# Nanobody design against the aspartate carbamoyltransferase regulatory chain

The starting design is a 126-residue nanobody (VHH) with no reliably predicted position on its target, the aspartate carbamoyltransferase regulatory chain of Neisseria meningitidis serogroup B. All structures and binding effects described here are computed, and none has been measured at the bench.

Target sequence: METPKLSVEAIEKGTVIDHIPAGRGLTILRQFKLLHYGNAVTVGFNLPSKTQGSKDIIKIKGVCLDDKAADRLALFAPEAVVNTIDNFKVVQKRHLNLPDEIAEVFRCPNTNCAGHGEPVKSRFYVKKHNGQTRLKCHYCEKTYSRDSVAEA

Starting design: DVQLVESGGGLVQAGGSLRVSCAASGRTSSIELMGWFRQAPGKEREFVAAITVLWGFTYYADSVKGRFTISRDSAKNTVYLQMNSLKPEDTAVYYCAAGLKGASPHHDRPSSYNYWGQGTQVTVSS

Co-folded model of the target and the binder:
Amino acid sequence: METPKLSVEAIEKGTVIDHIPAGRGLTILRQFKLLHYGNAVTVGFNLPSKTQGSKDIIKIKGVCLDDKAADRLALFAPEAVVNTIDNFKVVQKRHLNLPDEIAEVFRCPNTNCAGHGEPVKSRFYVKKHNGQTRLKCHYCEKTYSRDSVAEA
Amino acid sequence: DVQLVESGGGLVQAGGSLRVSCAASGRTSSIELMGWFRQAPGKEREFVAAITVLWGFTYYADSVKGRFTISRDSAKNTVYLQMNSLKPEDTAVYYCAAGLKGASPHHDRPSSYNYWGQGTQVTVSS
């Protein structure tokens, strides 16, 4: 059965993460465990975007994202905008800021580092260099590009 | 081996505000979800609010939306519940709870939480 309505329906209450660089939406779903806790989630992949060429979008019913949690998204989607929806209206619009450090999200690539495996929590200091995110491991003190660091 | 300690409960007049806190200690690295439940005399324990540890997503019972705010201090492993516009029906013992990685996906069910605090009494007078 075909519906002529929009491909991504409006939500009454929740969060819309917009302007996600195309291809990063799946990473966000996994890192936030959005499907794990029973929330209704609507995802658009590779949608047209005037500013990015293409984008992903995530709509999440019933979730309110606090300011600190929204800024953690910048590690995966620094250009993303977080919209808080109430009564079908945007009540808050947030541009993301990179945190100064992040724990437990990434694994240190250095196999000889304590931060590569358990039992210690990984810790990285977040730096921005020429528009690119760099991660410095707390334990071995080496600096890596964001793309060279696997998720834990 | 996770210990949860609530604080900040007390007596407050209707329409007032109160903030309760829950400090987690011990082997906290596996905690994925922190929650607040409450239990009034003669009633079953009910879900109030929850927050995910990694990214800070929040969930609220309908009865408290717009009045209560859950937040977390990531450096201290401490969760807060700011309670505004309190009503006499908010009177209850408030329990902090922690769910581990791999726990049940239902944030609003007590069975999704592996560790529980002793509770703190909140009393709202008319």

Residues are numbered sequentially along each chain, not by an antibody scheme. Each round is built on the best design so far and compared with it.

Round 1. Leu33Ser in CDR1, with Phe57Trp and Tyr59His in CDR2, leaves predicted binding essentially unchanged. This variant does settle on the target. Binder Trp57 lies on a largely hydrophobic patch that includes target Phe32, Leu34, Tyr37, Val63 and Leu65, binder His59 meets target Val63, and Ser33 makes no lasting contact. These contacts do not explain why the ranking stays level, and the replacements are not kept.

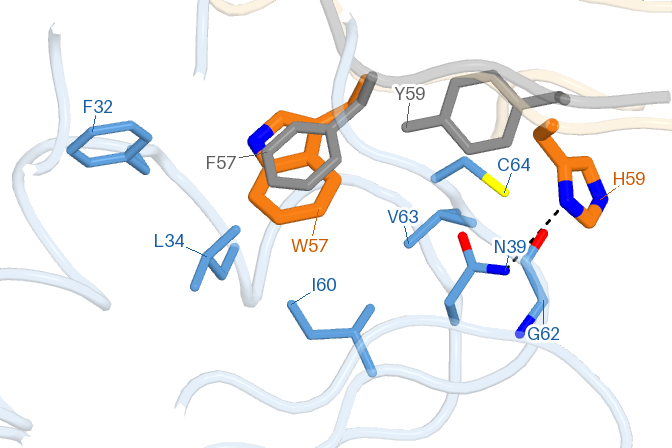
Phe57Trp and Tyr59His near target Phe32, Leu34, Asn39 and Val63, with old side chains in gray, new ones in orange and target residues in blue. Dashes in these pictures mark polar contacts in a single prediction; the text goes by what most predictions agree on, which may be fewer bonds.

Round 2. Thr52Arg and Phe57Asp in CDR2, together with Ser104Ala in CDR3, rank worse. Neither this variant nor its parent can be placed reliably, so there are no contacts to compare. New charges in CDR2 may suit a hydrophobic patch poorly, but no single replacement can be blamed.

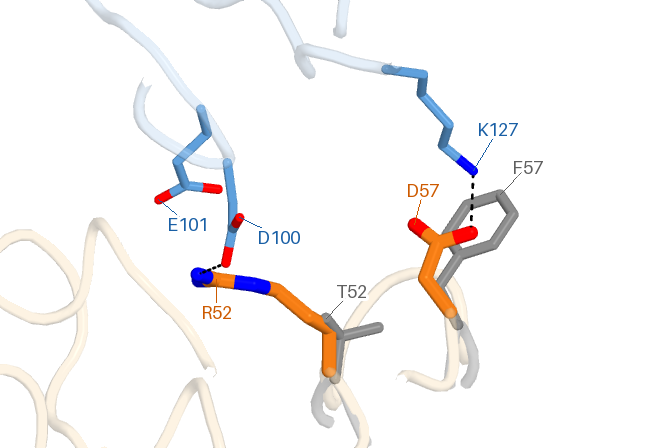
Phe57Asp and Thr52Arg, with the old binder laid onto the new pose, near target Asp100, Glu101 and Lys127.

Round 3. Phe57Leu alone is predicted to be damaging. Leucine remains hydrophobic but offers less surface than an aromatic ring. That is only a possible reason, since the binding position is uncertain both before and after.

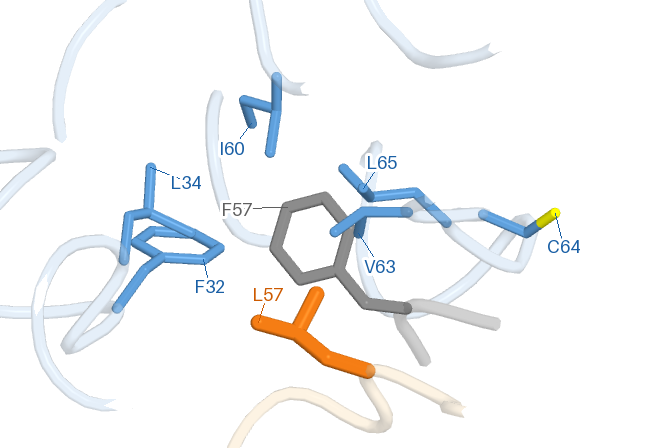
Phe57Leu with target Phe32, Leu34, Val63 and Leu65.

Round 4. Phe57Glu is inferior by the score, and the starting design stays in place. Neither version gives dependable contacts. As with leucine, the loss of the ring may matter, and a carboxylate would also be costly to bury.

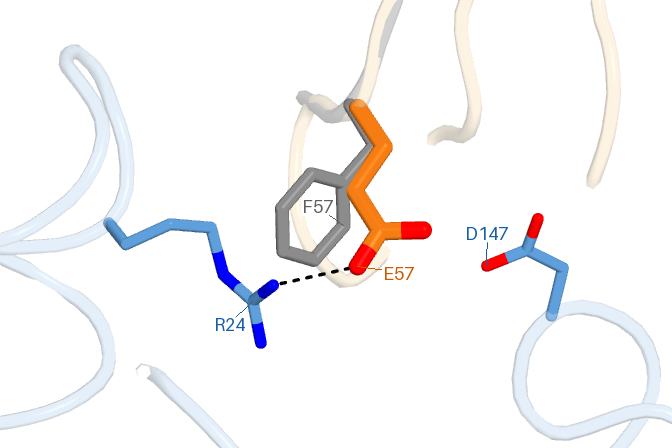
Phe57Glu, with the old binder laid onto the new pose, near target Arg24 and Asp147.

Round 5. With Leu54Lys in CDR2, the modelled interface improves, and this becomes the best design so far. The nanobody now takes a defined position. The backbone of Lys54 hydrogen-bonds to target Arg72, and the residue also bonds to the backbone of Ala152, the target's last residue. A long, positive side chain plausibly suits this chain end better than leucine does. In this arrangement, binder Phe57 rests on target Phe32, Leu34, Val63 and Leu65.

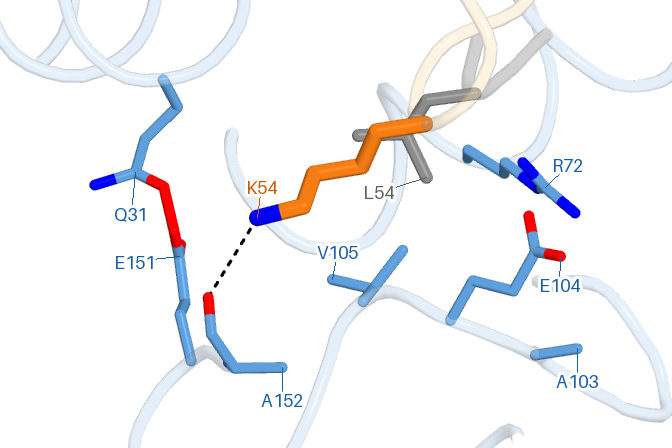
Leu54Lys with target Gln31, Arg72, Glu151 and Ala152.

Round 6. Leu33Val and Phe57Leu, with Gly99Ile in CDR3, are predicted to be tolerated, but bring no clear gain and are not kept. Binder Val33 only grazes target Tyr37, against which Leu33 packs in the parent. Binder Leu57 stays on the hydrophobic patch, exchanging target Phe32 for Tyr37, while Ile99 finds no consistent partner. Elsewhere, binder Glu32 trades its salt bridge with target Lys33 for a hydrogen bond to target His36, and binder Asp62 pairs with target Lys13. Gains and losses may roughly cancel.

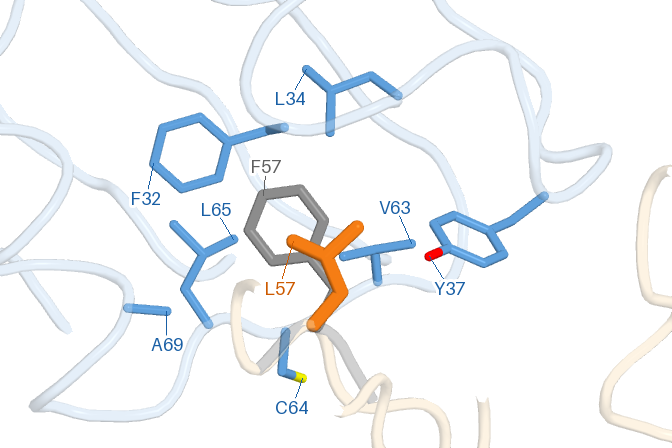
Phe57Leu with target Phe32, Leu34, Tyr37, Val63 and Leu65.

Round 7. Gly56Asn, Phe57Ala and Tyr59Val, all in CDR2, make the modelled interface deteriorate sharply. The binder no longer holds a defined position. In the parent, Phe57 covers the hydrophobic patch and Tyr59 lies against target Tyr37, Asn39 and Val63. Removing both rings is a likely cause, although the part played by Asn56 cannot be separated out.

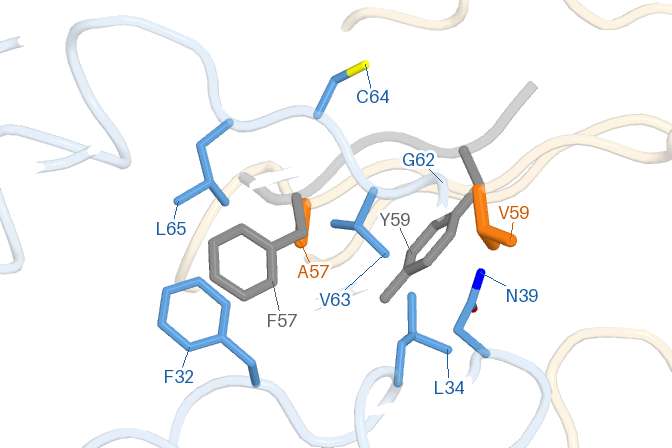
Phe57Ala and Tyr59Val with target Phe32, Leu34, Asn39 and Val63.

Round 8. Pro105Ser in CDR3 reduces predicted binding. The proline sits against target His36, whereas the serine variant cannot be placed with confidence. Serine is more polar and more flexible, so the cost may lie in lost nonpolar contact, a looser loop or both.

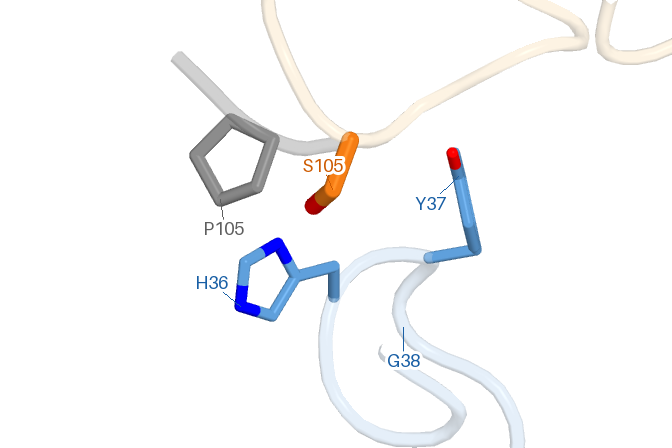
Pro105Ser with target His36, Tyr37 and Gly38.

Round 9. Leu33Val on its own ranks worse. Binder Leu33 reaches target Tyr37, and with the shorter valine the whole placement becomes uncertain, which suggests that reach matters here. The level results with serine in round 1 and valine in round 6 may reflect compensation by the accompanying replacements.

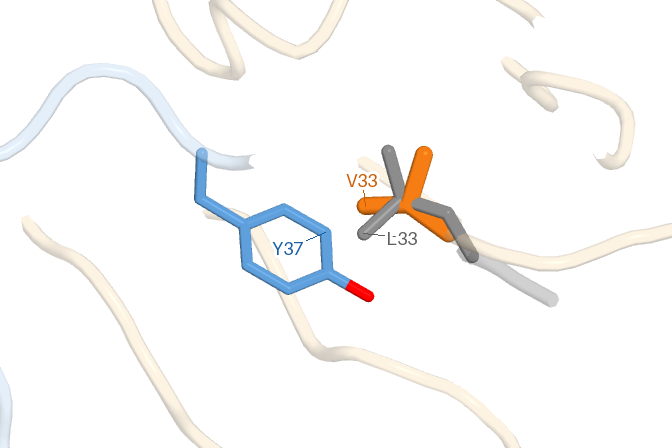
Leu33Val beside target Tyr37.

Round 10. After Tyr59Ile, predicted binding is about the same, and the tyrosine is retained. Isoleucine only brushes target Asn39, Gly62 and Val63, where tyrosine packs against Tyr37, Asn39 and Val63. The ring at binder position 59 therefore seems dispensable, which points tentatively to the other replacements as the main trouble in round 7.

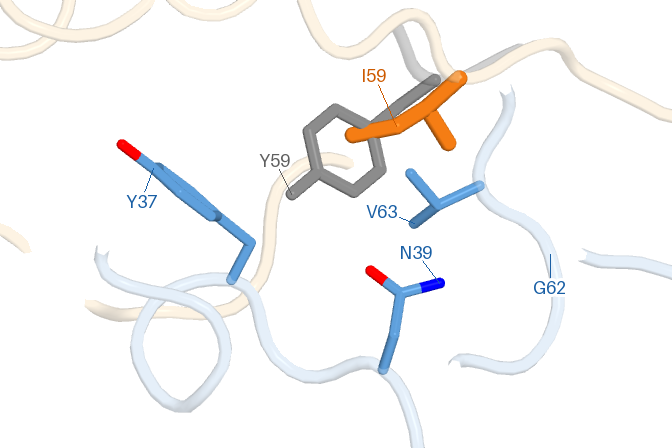
Tyr59Ile with target Tyr37, Asn39, Gly62 and Val63.

Round 11. Ser104Pro is predicted to be tolerated, with no advantage, and is not adopted. Neither residue keeps up a contact with the target, so the CDR3 loop appears to accept a more rigid residue without gaining from it in this setting.

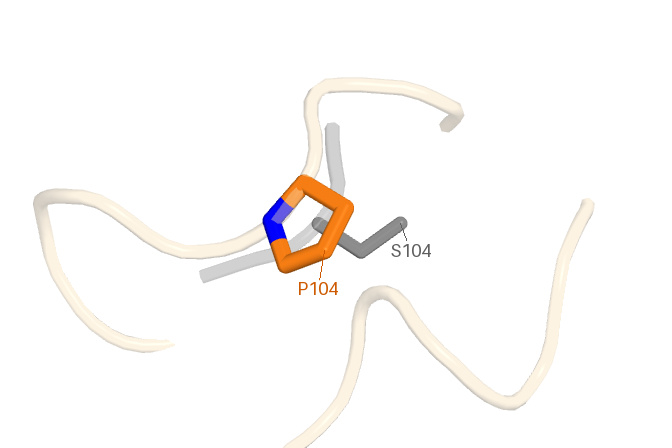
Ser104Pro, with no target residue close enough to be drawn.

Round 12. Glu32Asp, Gly56Tyr and Ala103Asp, one in each CDR, are together superior by the score and are carried forward. Binder Gly56 makes only glancing contact, whereas Tyr56 lies along target Lys68, Ala69 and Arg72 on a helix. Binder Asp32 preserves the salt bridge to target Lys33 and the hydrogen bond to Tyr37, and adds packing on that tyrosine. Asp103 has no regular partner. Binder Lys54, Phe57 and Tyr60 also gain contacts with target Glu151, Ala69 and Cys64, respectively. A ring covering alanine and the aliphatic stems of lysine and arginine is an attractive explanation, but it is not tested alone.

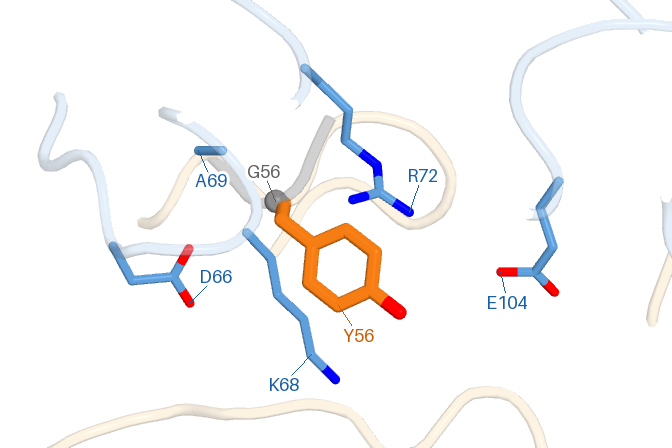
Gly56Tyr with target Asp66, Lys68, Ala69 and Arg72.

Round 13. Thr58Ser in CDR2 and Pro105Val in CDR3 improve predicted binding, and both are kept. Like threonine, Ser58 hydrogen-bonds to the backbone of target Cys64 through both its main chain and its side chain. Binder Val105 touches target His36 and Tyr37, while the parent's proline now meets only Tyr37, and framework Lys65 gains contact with target Lys13. The credit cannot be divided, but alongside round 8 this suggests that nonpolar bulk at binder position 105 matters more than proline's rigidity.

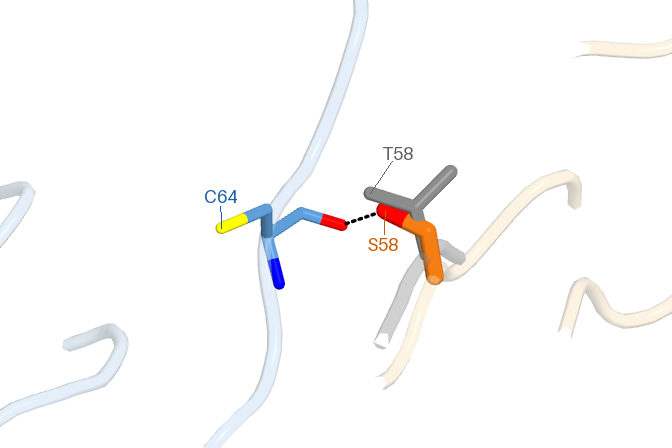
Thr58Ser beside target Cys64.

Round 14. The CDR3 set Gly99Ile, Ser104Pro and Asp108Asn is predicted to be advantageous and joins the best design so far. Binder Ile99 reaches target Tyr37, which glycine does not, and Pro104 turns a faint contact with target His36 into packing. Position 108 has no stable contact either way. Binder Val105 exchanges its packing on target His36 for a main-chain hydrogen bond, binder His106 bonds to the backbone of target Gly38, and binder Asp32 shifts its packing from target Tyr37 to Lys33. Ile99 and Pro104 lack partners in rounds 6 and 11, so their contacts seem to depend on the surrounding sequence.

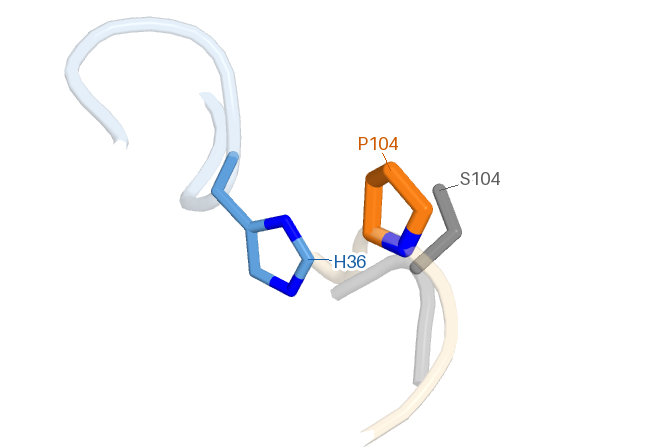
Ser104Pro beside target His36.

Round 15. With Tyr56Val, Gly102Val and His107Glu, predicted binding is greatly reduced. The defined position is lost, and all three original residues have roles in it. Binder Tyr56 covers the target helix, the backbone of Gly102 bonds to target His36, and His107 packs on target Tyr37 while hydrogen-bonding to its backbone and to Asn39. Valine may be too short at 56 or too restrictive at 102, and glutamate may not reproduce the histidine's bonds, but these effects cannot be told apart.

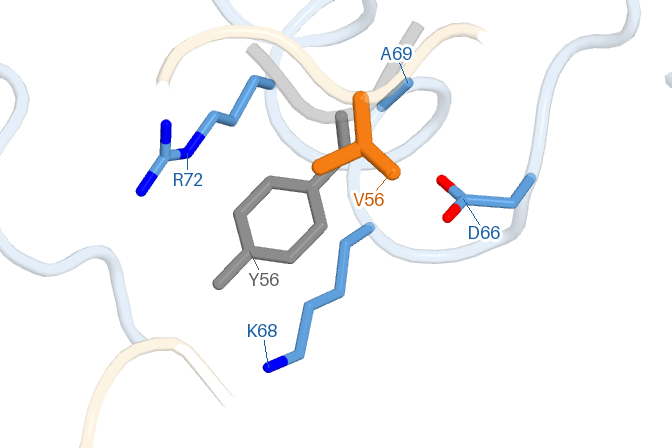
Tyr56Val with target Asp66, Lys68, Ala69 and Arg72.

Round 16. Thr52Ile ranks better and is kept. Both side chains lie against target Tyr37, and the larger, wholly nonpolar isoleucine probably makes a better partner for its ring. Framework Asn77 also gains a hydrogen bond to target Lys121, so part of the effect may be indirect.

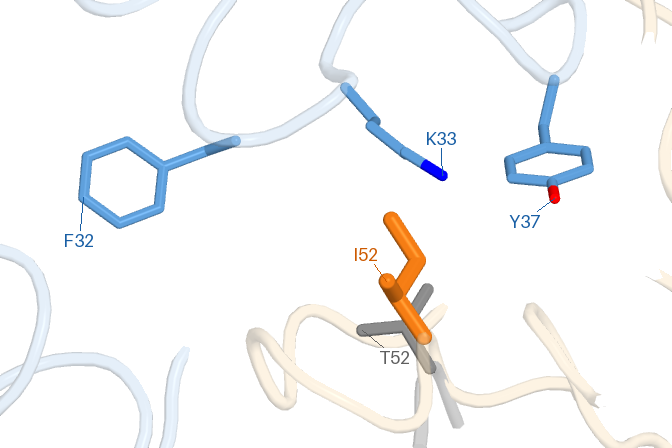
Thr52Ile with target Phe32, Lys33 and Tyr37.

The design from round 16 is the best overall. It ranks far better than the start, and its interface is predicted with confidence. It carries Glu32Asp, Thr52Ile, Leu54Lys, Gly56Tyr, Thr58Ser, Gly99Ile, Ala103Asp, Ser104Pro, Pro105Val and Asp108Asn.

Final design: DVQLVESGGGLVQAGGSLRVSCAASGRTSSIDLMGWFRQAPGKEREFVAAIIVKWYFSYYADSVKGRFTISRDSAKNTVYLQMNSLKPEDTAVYYCAAILKGDPVHHNRPSSYNYWGQGTQVTVSS

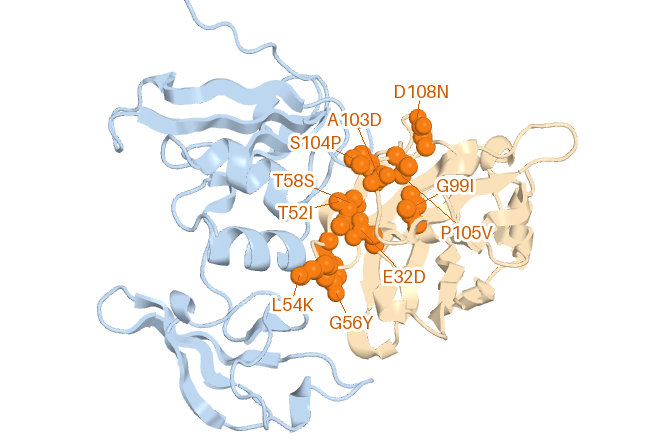
The whole final complex, with the target in pale blue, the binder in pale orange and the side chains that differ from the start as orange spheres.

The predictions favor a binder whose CDR2 presents aromatic side chains to this target. Binder Phe57 covers target Phe32, Leu34, Val63 and Leu65, and binder Tyr56 lies along the helix bearing Lys68, Ala69 and Arg72. Binder Trp55, which is never varied, sits among target Gln31, Phe32, Arg72, Phe76 and Val105. Polar anchors flank these rings: lysine at binder position 54 reaches the target's C-terminus, and a small hydroxyl residue at 58 pairs with the backbone of target Cys64.

The other focus is the target loop around His36 and Tyr37. Here the predictions favor nonpolar side chains at binder positions 33, 52, 99, 104 and 105, an acidic residue at 32 facing target Lys33, and a CDR3 that can offer main-chain hydrogen bonds from Gly102, Val105 and His107. The framework adds support, including a salt bridge from binder Arg72 to target Glu104. Binder position 59 accepts isoleucine, and 103 and 108 make no sustained contact.

The predictions argue against a charged or smaller residue at binder position 57, shortening Leu33 on its own, and serine at 105. They also disfavor replacing Tyr56, Gly102 and His107 together, at least with valine, valine and glutamate. A replacement that looks neutral in one sequence can still find a contact once its neighbors change.